# A helical minibinder against an S24 family peptidase

The target was an S24 family peptidase from Pseudomonadota, or possibly one domain of it. Its binding site lay across several strands, with aromatic and aliphatic side chains bordered by polar residues and loops.

Target sequence: MASNSGKGGADYDGGRTTGFASPAGDAIEGPIDLGEVLDLRRPHRYPVRVLGDALRERGIHPGDILIADAAAPPADGRVCIAMVHGDVWVCQIAYKRGQWWLRPASGAREPLPVVAEDDIEVWAVVAALVRTEV

Starting binder, 91 residues: MEELEKLFQQFFEILNKGNDEEVKVLARELSVVFRLHKEYIQLERMLEEFADDEEAREEIEEEMEEIEEEMEEVMEEFKEMLEEYEERRKQ

Predicted complex (target, then binder):
Amino acid sequence: MASNSGKGGADYDGGRTTGFASPAGDAIEGPIDLGEVLDLRRPHRYPVRVLGDALRERGIHPGDILIADAAAPPADGRVCIAMVHGDVWVCQIAYKRGQWWLRPASGAREPLPVVAEDDIEVWAVVAALVRTEV
Amino acid sequence: MEELEKLFQQFFEILNKGNDEEVKVLARELSVVFRLHKEYIQLERMLEEFADDEEAREEIEEEMEEIEEEMEEVMEEFKEMLEEYEERRKQ
Repeated sequence: MASNSGKGGADYDGGRTTGFASPAGDAIEGPIDLGEVLDLRRPHRYPVRVLGDALRERGIHPGDILIADAAAPPADGRVCIAMVHGDVWVCQIAYKRGQWWLRPASGAREPLPVVAEDDIEVWAVVAALVRTEV
Repeated sequence: MEELEKLFQQFFEILNKGNDEEVKVLARELSVVFRLHKEYIQLERMLEEFADDEEAREEIEEEMEEIEEEMEEVMEEFKEMLEEYEERRKQ
């Protein structure tokens, strides 16, 4: 099945000349190279499929593909893949009052402080999300 | 680096099916590989910084070779652990 890169899917209204206006206007970029957008040629970026529902409130669903970047430094607000006491988590990083924290799911649980002795290690920061089934 | 990507994906396929004590042992070993990988990446960045200093580049490249050797050893050990885990699942 050939992939379609335009907005021809709204054919009942005459394709790209539909009567619907986007709030973002009509800023349609040309052809998109996903390998370039996702920067997949970098040796430290690894696709990872999401396991379950822990990050649903962040809009990340089972079956989503996260592009993990092992070279990216942790930063406030970023999502990461981390080992926490032998368990692998997808969690959000927070920096507050000089302390780093990991939040397993947005708003649902107390953040966990990051300390070296707790066998906590951030493996990669999530650079992108790809959803193949909508 | 294609080998690391394959091992990483293989580990996550196992994790998708369950996270028992054997999977936690695998996770700890994979963490060692990621630690070494990040050190390697830092050295790659240093090579770019010292592009005009041949002696510094040679020293950095020697360190990178040592890390690659250690990574290869740990990655091979991890691969064996994955194979043993998968064989136990078949039985």

All structures and effects on binding described here were predicted by a model, and none was measured in a laboratory.

At the start, helix 1 of the binder laid L4, F8, F11, F12 and L15 over target Y46, V48, V88 and W123. Helix 2 also met target W123, and formed salt bridges with target D87, D119 and E121. Each trial was made from, and compared with, the best design up to that point, called the reference.

Trial 1. F to A at position 11, with K to Y at position 24, lowered predicted affinity. Binder F11 in helix 1 had rested on target V88 and W123, while binder K24 in helix 2 touched target G86 and paired with D87. The variant, lacking both that ring and that charge, could not be placed reliably, and the two effects could not be separated.

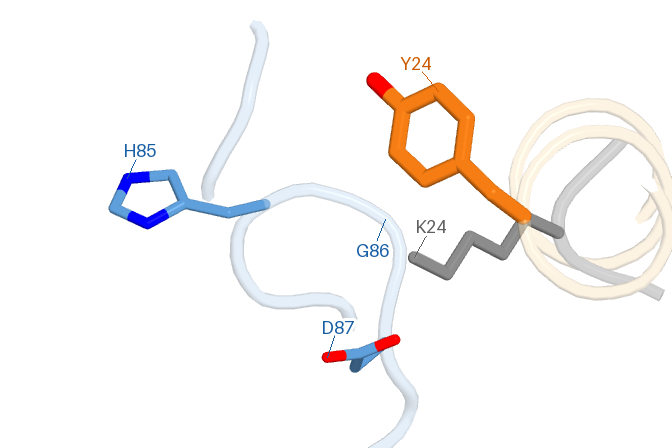
K to Y at binder position 24 near target H85, G86 and D87, with the old side chain gray, the new one orange and target residues blue. Here and below, any dashes link polar atoms that lie close in one sampled model; some don't hold up in repeat predictions, and the text doesn't count them.

Trial 2. S to G at position 31 left the modelled interaction about as strong, and the reference stood. This helix 2 serine had touched target M83 and hydrogen-bonded to W123, whereas glycine only grazed target E121 and W123. Binder F8 gained contact with target I81, so the serine's contribution was perhaps small or compensated.

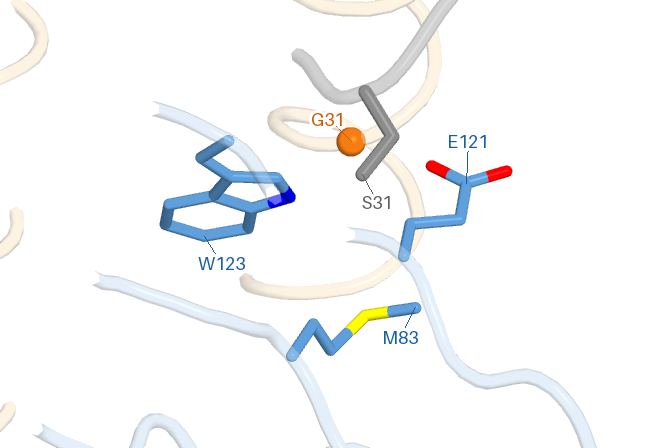
S to G at binder position 31, with target M83, E121 and W123.

Trial 3. With A to D at position 27, the design was predicted to bind worse. The helix 2 alanine had sat against target W123, and no dependable arrangement emerged for the variant. A carboxylate there would probably have to shed water beside a largely nonpolar ring, with little in return.

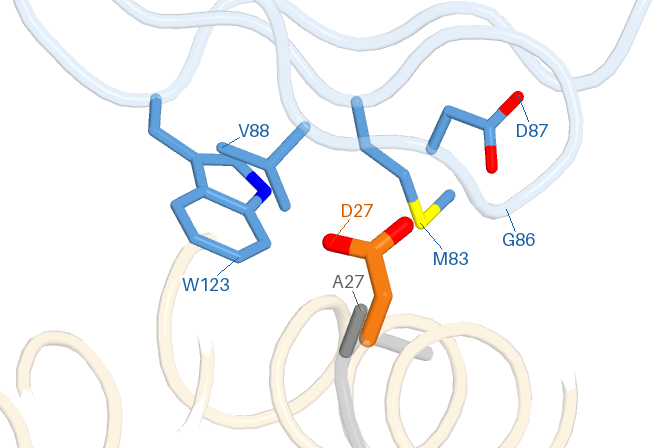
A to D at binder position 27, overlaid on the earlier pose near target M83, V88 and W123.

Trial 4. The predicted effect of N to L at position 19 was negative. The asparagine, in the loop after helix 1, had hydrogen-bonded to target D87. Leucine cannot donate such a bond, which may explain the loss, although the variant's placement was uncertain.

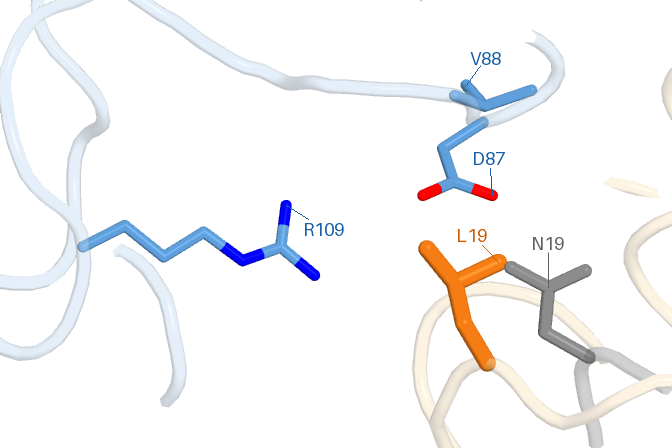
N to L at binder position 19, with target D87, V88 and R109.

Trial 5. R to Y at position 28 and S to I at position 31 together weakened the modelled interaction. Both original helix 2 residues had touched target M83, with the arginine bridging to target D119 and the serine bonding to target W123. No trustworthy complex resulted. Branched isoleucine may have crowded the tryptophan, but this trial did not isolate it.

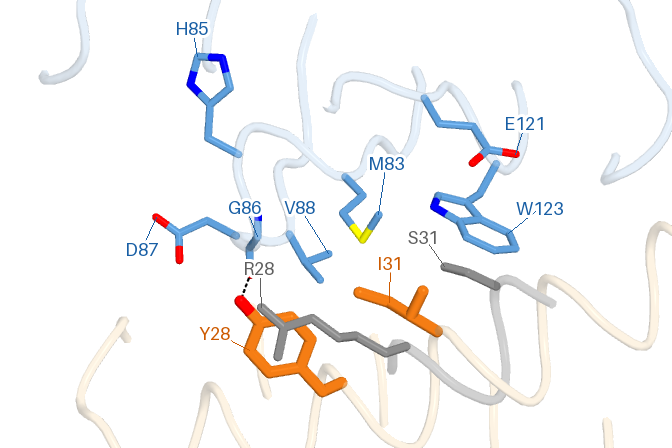
R to Y at binder position 28 and S to I at 31, near target M83, H85, E121 and W123.

Trial 6. F to L at position 34 gave a far higher predicted affinity, and the variant became the reference. The helix 2 phenylalanine had touched target A70 and W123, whereas leucine kept only W123. Binder F12 now reached target I81, and binder R28 bonded to the backbone of target H85. A smaller, still hydrophobic side chain may have let both helices settle better onto the site.

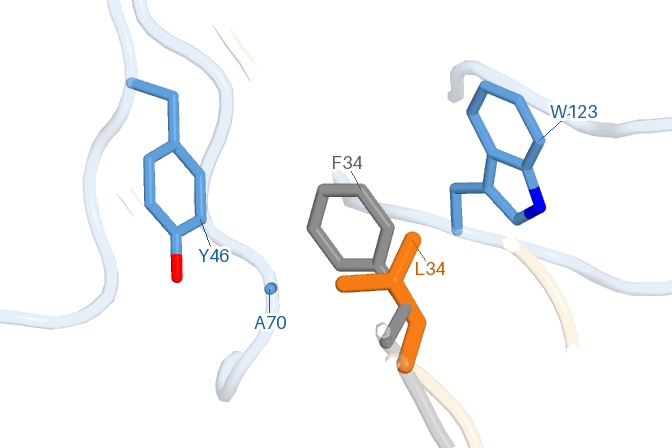
F to L at binder position 34, with target Y46, A70 and W123.

Trial 7. After N to Q at position 16, the design was predicted to bind worse. The longer helix 1 amide kept contact with target L51 and added hydrogen bonds to the target backbone at R49 and L51. Binder S31 also gained contacts with target M83 and E121. However, binder F12 left target V88 and binder R28 lost its bond to target H85, so the local gain may have cost some fit elsewhere.

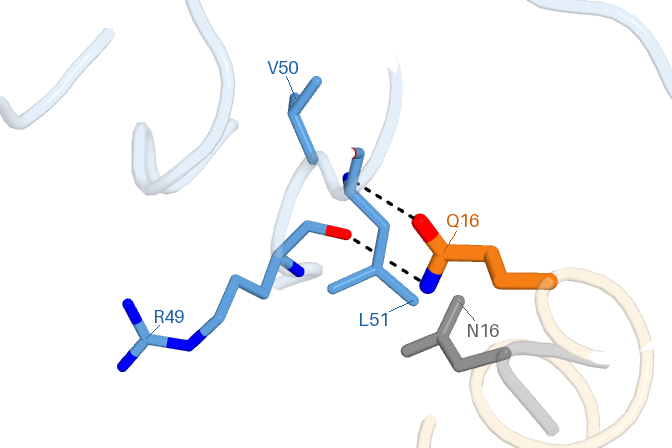
N to Q at binder position 16, with target R49, V50 and L51.

Trial 8. L to Y at position 4, combined with F to W at position 11, made the modelled interaction much weaker. In helix 1, L4 had only brushed target Y46, while F11 lay on target V88 and W123. The variant had no credible bound arrangement. Both replacements added bulk, so crowding at either position was a plausible cause.

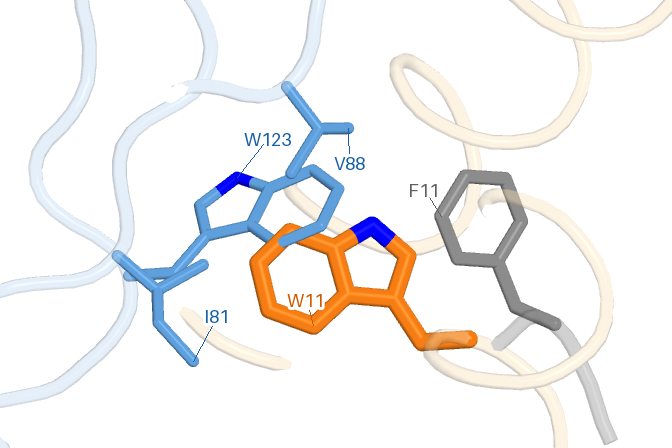
F to W at binder position 11, overlaid on the earlier pose with target I81, V88 and W123.

Trial 9. E to L at position 5, F to L at position 8 and R to E at position 28 had a strongly negative predicted effect. Binder E5 had touched target Y46, binder F8 had spanned target Y46, V48 and W123, and binder R28 had paired with target D119. The new contacts could not be established. Lost aromatic packing and repulsion between glutamate and target D119 were both possible causes.

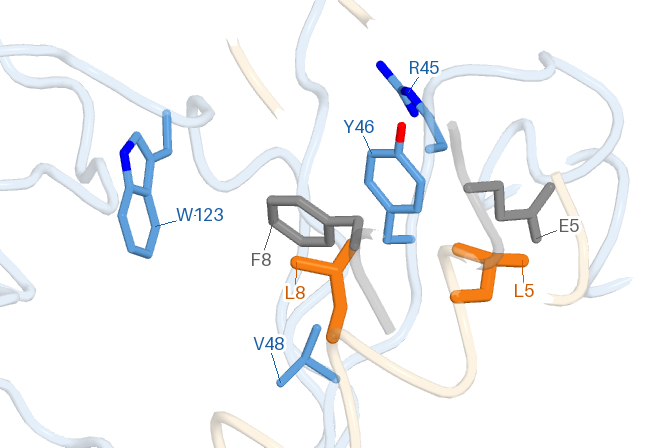
E to L at binder position 5 and F to L at 8, near target Y46, V48 and W123.

Trial 10. With F to Y at position 11, A to V at position 27 and S to T at position 31, predicted affinity was far lower. All three original residues had touched target W123, and the variant could not be positioned with confidence. Each replacement was a little larger, suggesting limited room around the tryptophan, although none could be blamed individually.

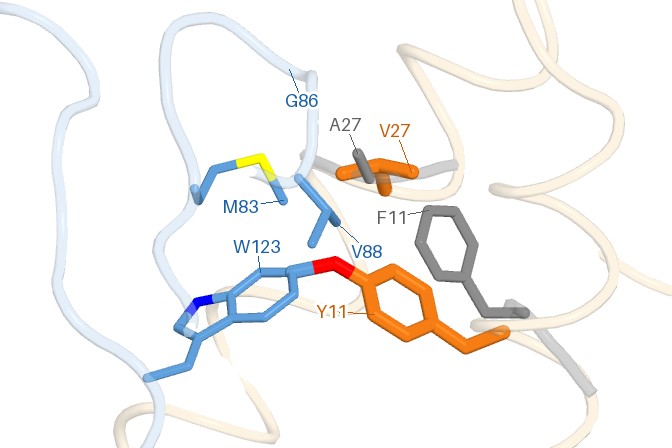
F to Y at binder position 11 and A to V at 27, near target M83, V88 and W123.

Trial 11. E to A at position 5 and H to E at position 37 strengthened the modelled interaction, and both entered the reference. In helix 1, alanine touched target Y46 as glutamate had. In helix 2, histidine had simply leaned on target H44, whereas glutamate kept that contact and hydrogen-bonded to both H44 and Y46. Binder K38 lost its backbone bond to target V122. A carboxylate suits these two donor rings and may explain the gain, but neither mutation was tested alone.

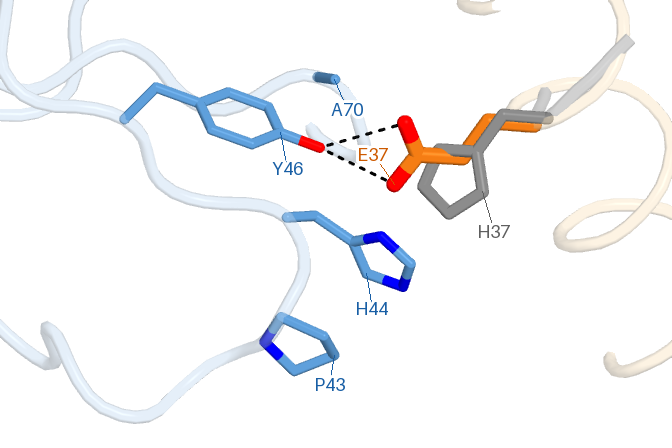
H to E at binder position 37, with target P43, H44, Y46 and A70.

Trial 12. R to Y at position 28, L to M at position 34 and R to K at position 88 left predicted affinity essentially unchanged and were not kept. Tyrosine exchanged arginine's bonds to target D119 and H85 for packing along H85 and G86 and a backbone bond to G86. Methionine, like leucine, touched target W123, and binder position 88 in helix 3 made no lasting contact. Gains at target H44 and A70 may have offset the contacts that binder F12, A27 and S31 lost with target W123.

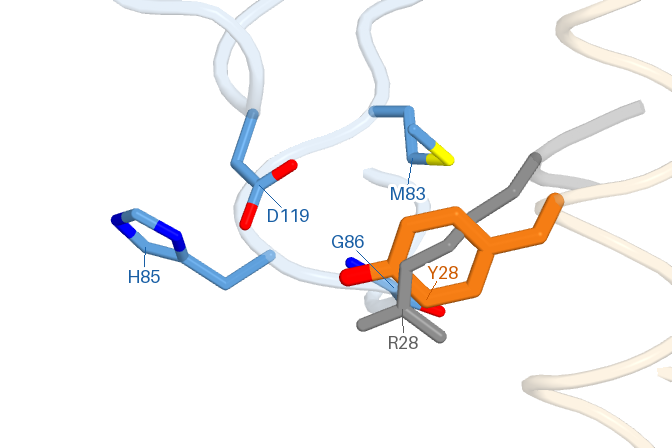
R to Y at binder position 28, with target M83, H85, G86 and D119.

Trial 13. A variant with Q to N at position 9, L to R at position 15 and R to Q at position 28 was predicted to bind worse. Binder N9 kept a backbone bond to target P47 but lost the packing there. Binder R15 only skimmed target V88, a nonpolar partner better suited to leucine. Binder Q28 retained target M83 but lost the bonds to H85 and D119. Any of these losses could have contributed.

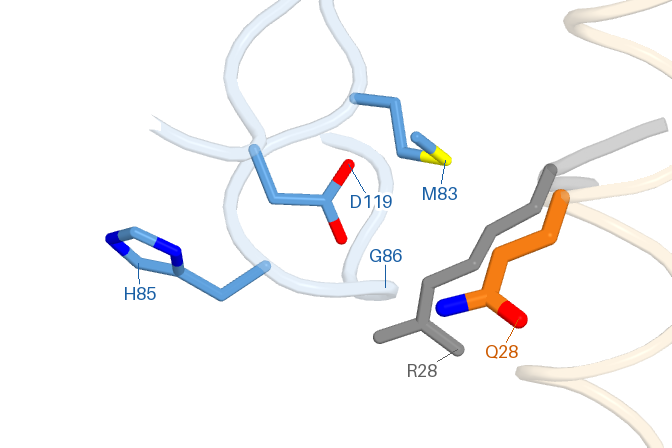
R to Q at binder position 28, with target M83, H85, G86 and D119.

Trial 14. On its own, R to Y at position 28 had a neutral predicted effect, and arginine stayed. The ring lay along target M83, H85, G86 and D119, with hydrogen bonds to D119 and the G86 backbone, apparently compensating for the salt bridge. This pointed toward isoleucine as the difficulty in trial 5, although that reference differed.

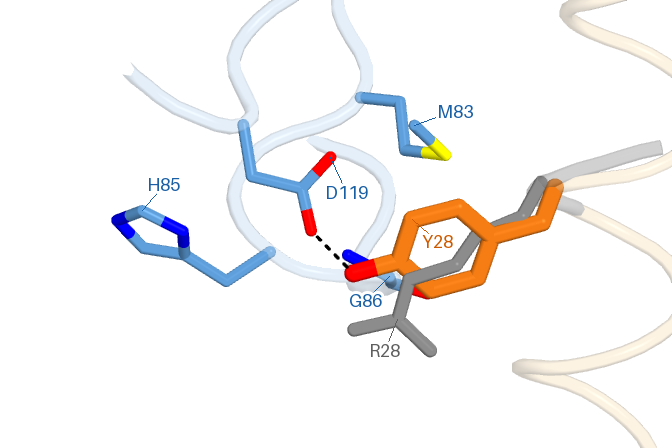
R to Y at binder position 28, beside target M83, H85, G86 and D119.

Trial 15. N to Q at position 16, repeated on the newer reference, scarcely altered predicted affinity and was not kept. Glutamine again bonded to the target backbone at R49 and L51, and touched V50 as well as L51. Binder F8 gained target I81, binder F12 traded target V88 and W123 for V90, and binder K24 left target G86. The contrast with trial 7 suggested that this mutation's value depended on the rest of the binder.

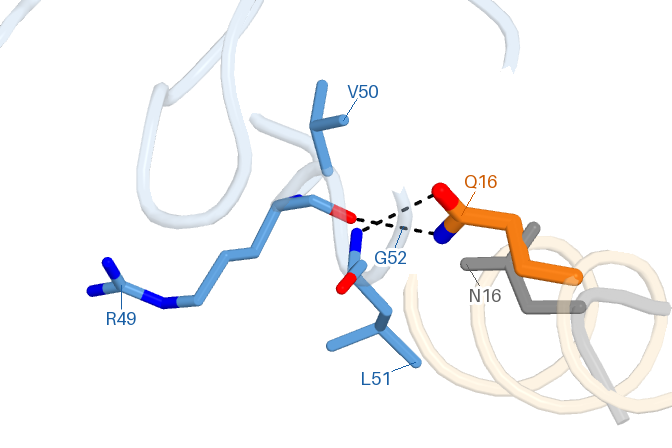
N to Q at binder position 16 near target R49 to G52, with the old binder overlaid on the new pose.

Trial 16. F to I at position 12 sharply lowered predicted affinity. The helix 1 ring had reached target V48, I81, V88 and W123, and the variant yielded no reliable complex. Isoleucine is also hydrophobic, but its shorter, branched shape probably could not span this broad patch.

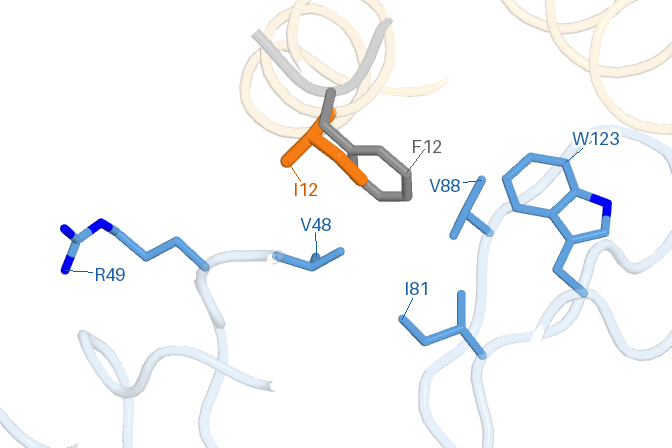
F to I at binder position 12, overlaid on the earlier pose with target V48, I81, V88 and W123.

Trial 17. With N to Q at position 16, L to M at position 34 and V to E at position 74, the design was predicted to bind better and became the reference. Glutamine added its backbone bonds to target R49 and L51, methionine kept target W123, and position 74 in helix 3 had no stable target contact before or after. Binder F8 and F12 shifted as in trial 15, binder K38 regained target V122, and binder F11 left target W123. Glutamine and methionine had each appeared in neutral trials, and the contacts did not reveal whether their combination or binder E74 was responsible.

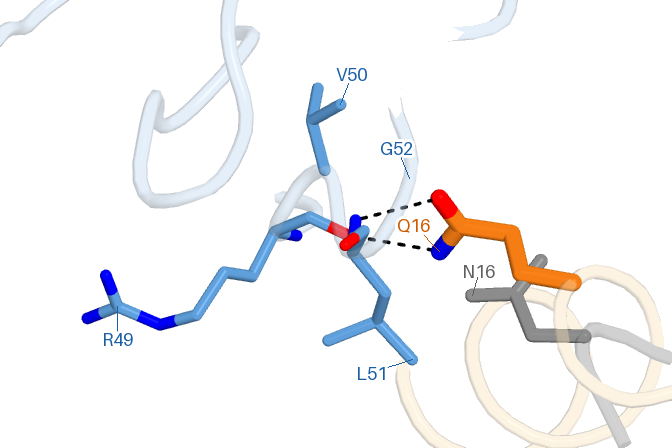
N to Q at binder position 16 beside target R49, V50 and L51, with the old binder laid onto the new pose.

The design from trial 17 was the best overall. It carried A5, Q16, M34, E37 and E74, had a confidently modelled interface, and was predicted to bind far better than the starting binder.

Final binder: MEELAKLFQQFFEILQKGNDEEVKVLARELSVVMRLEKEYIQLERMLEEFADDEEAREEIEEEMEEIEEEMEEEMEEFKEMLEEYEERRKQ

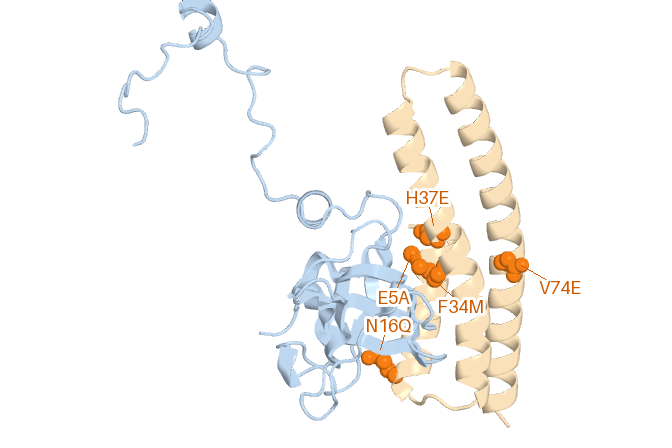
The final complex, with the target pale blue, the binder pale orange and side chains that differ from the start as orange spheres.

The predictions favored a hydrophobic face on helix 1, with binder F8, F11, F12 and L15 covering target Y46, V48, I81, V88, V90 and W123. The evidence for a ring was clearest at position 12, the only one of these mutated alone. Near target W123, helix 2 fared best with a small uncharged residue at 27, serine or glycine at 31, and leucine or methionine in place of phenylalanine at 34.

Around this core, the favored designs offered polar partners: binder E37 for target H44 and Y46, binder N19 and K24 near target D87, and arginine or tyrosine at binder position 28. Binder Q16 reached the target backbone but accompanied a predicted gain only in combination. The predictions argued against aspartate at binder position 27, leucine at 19 and isoleucine at 12. Less directly, they disfavored added bulk around target W123 and the removal of several established contacts at once.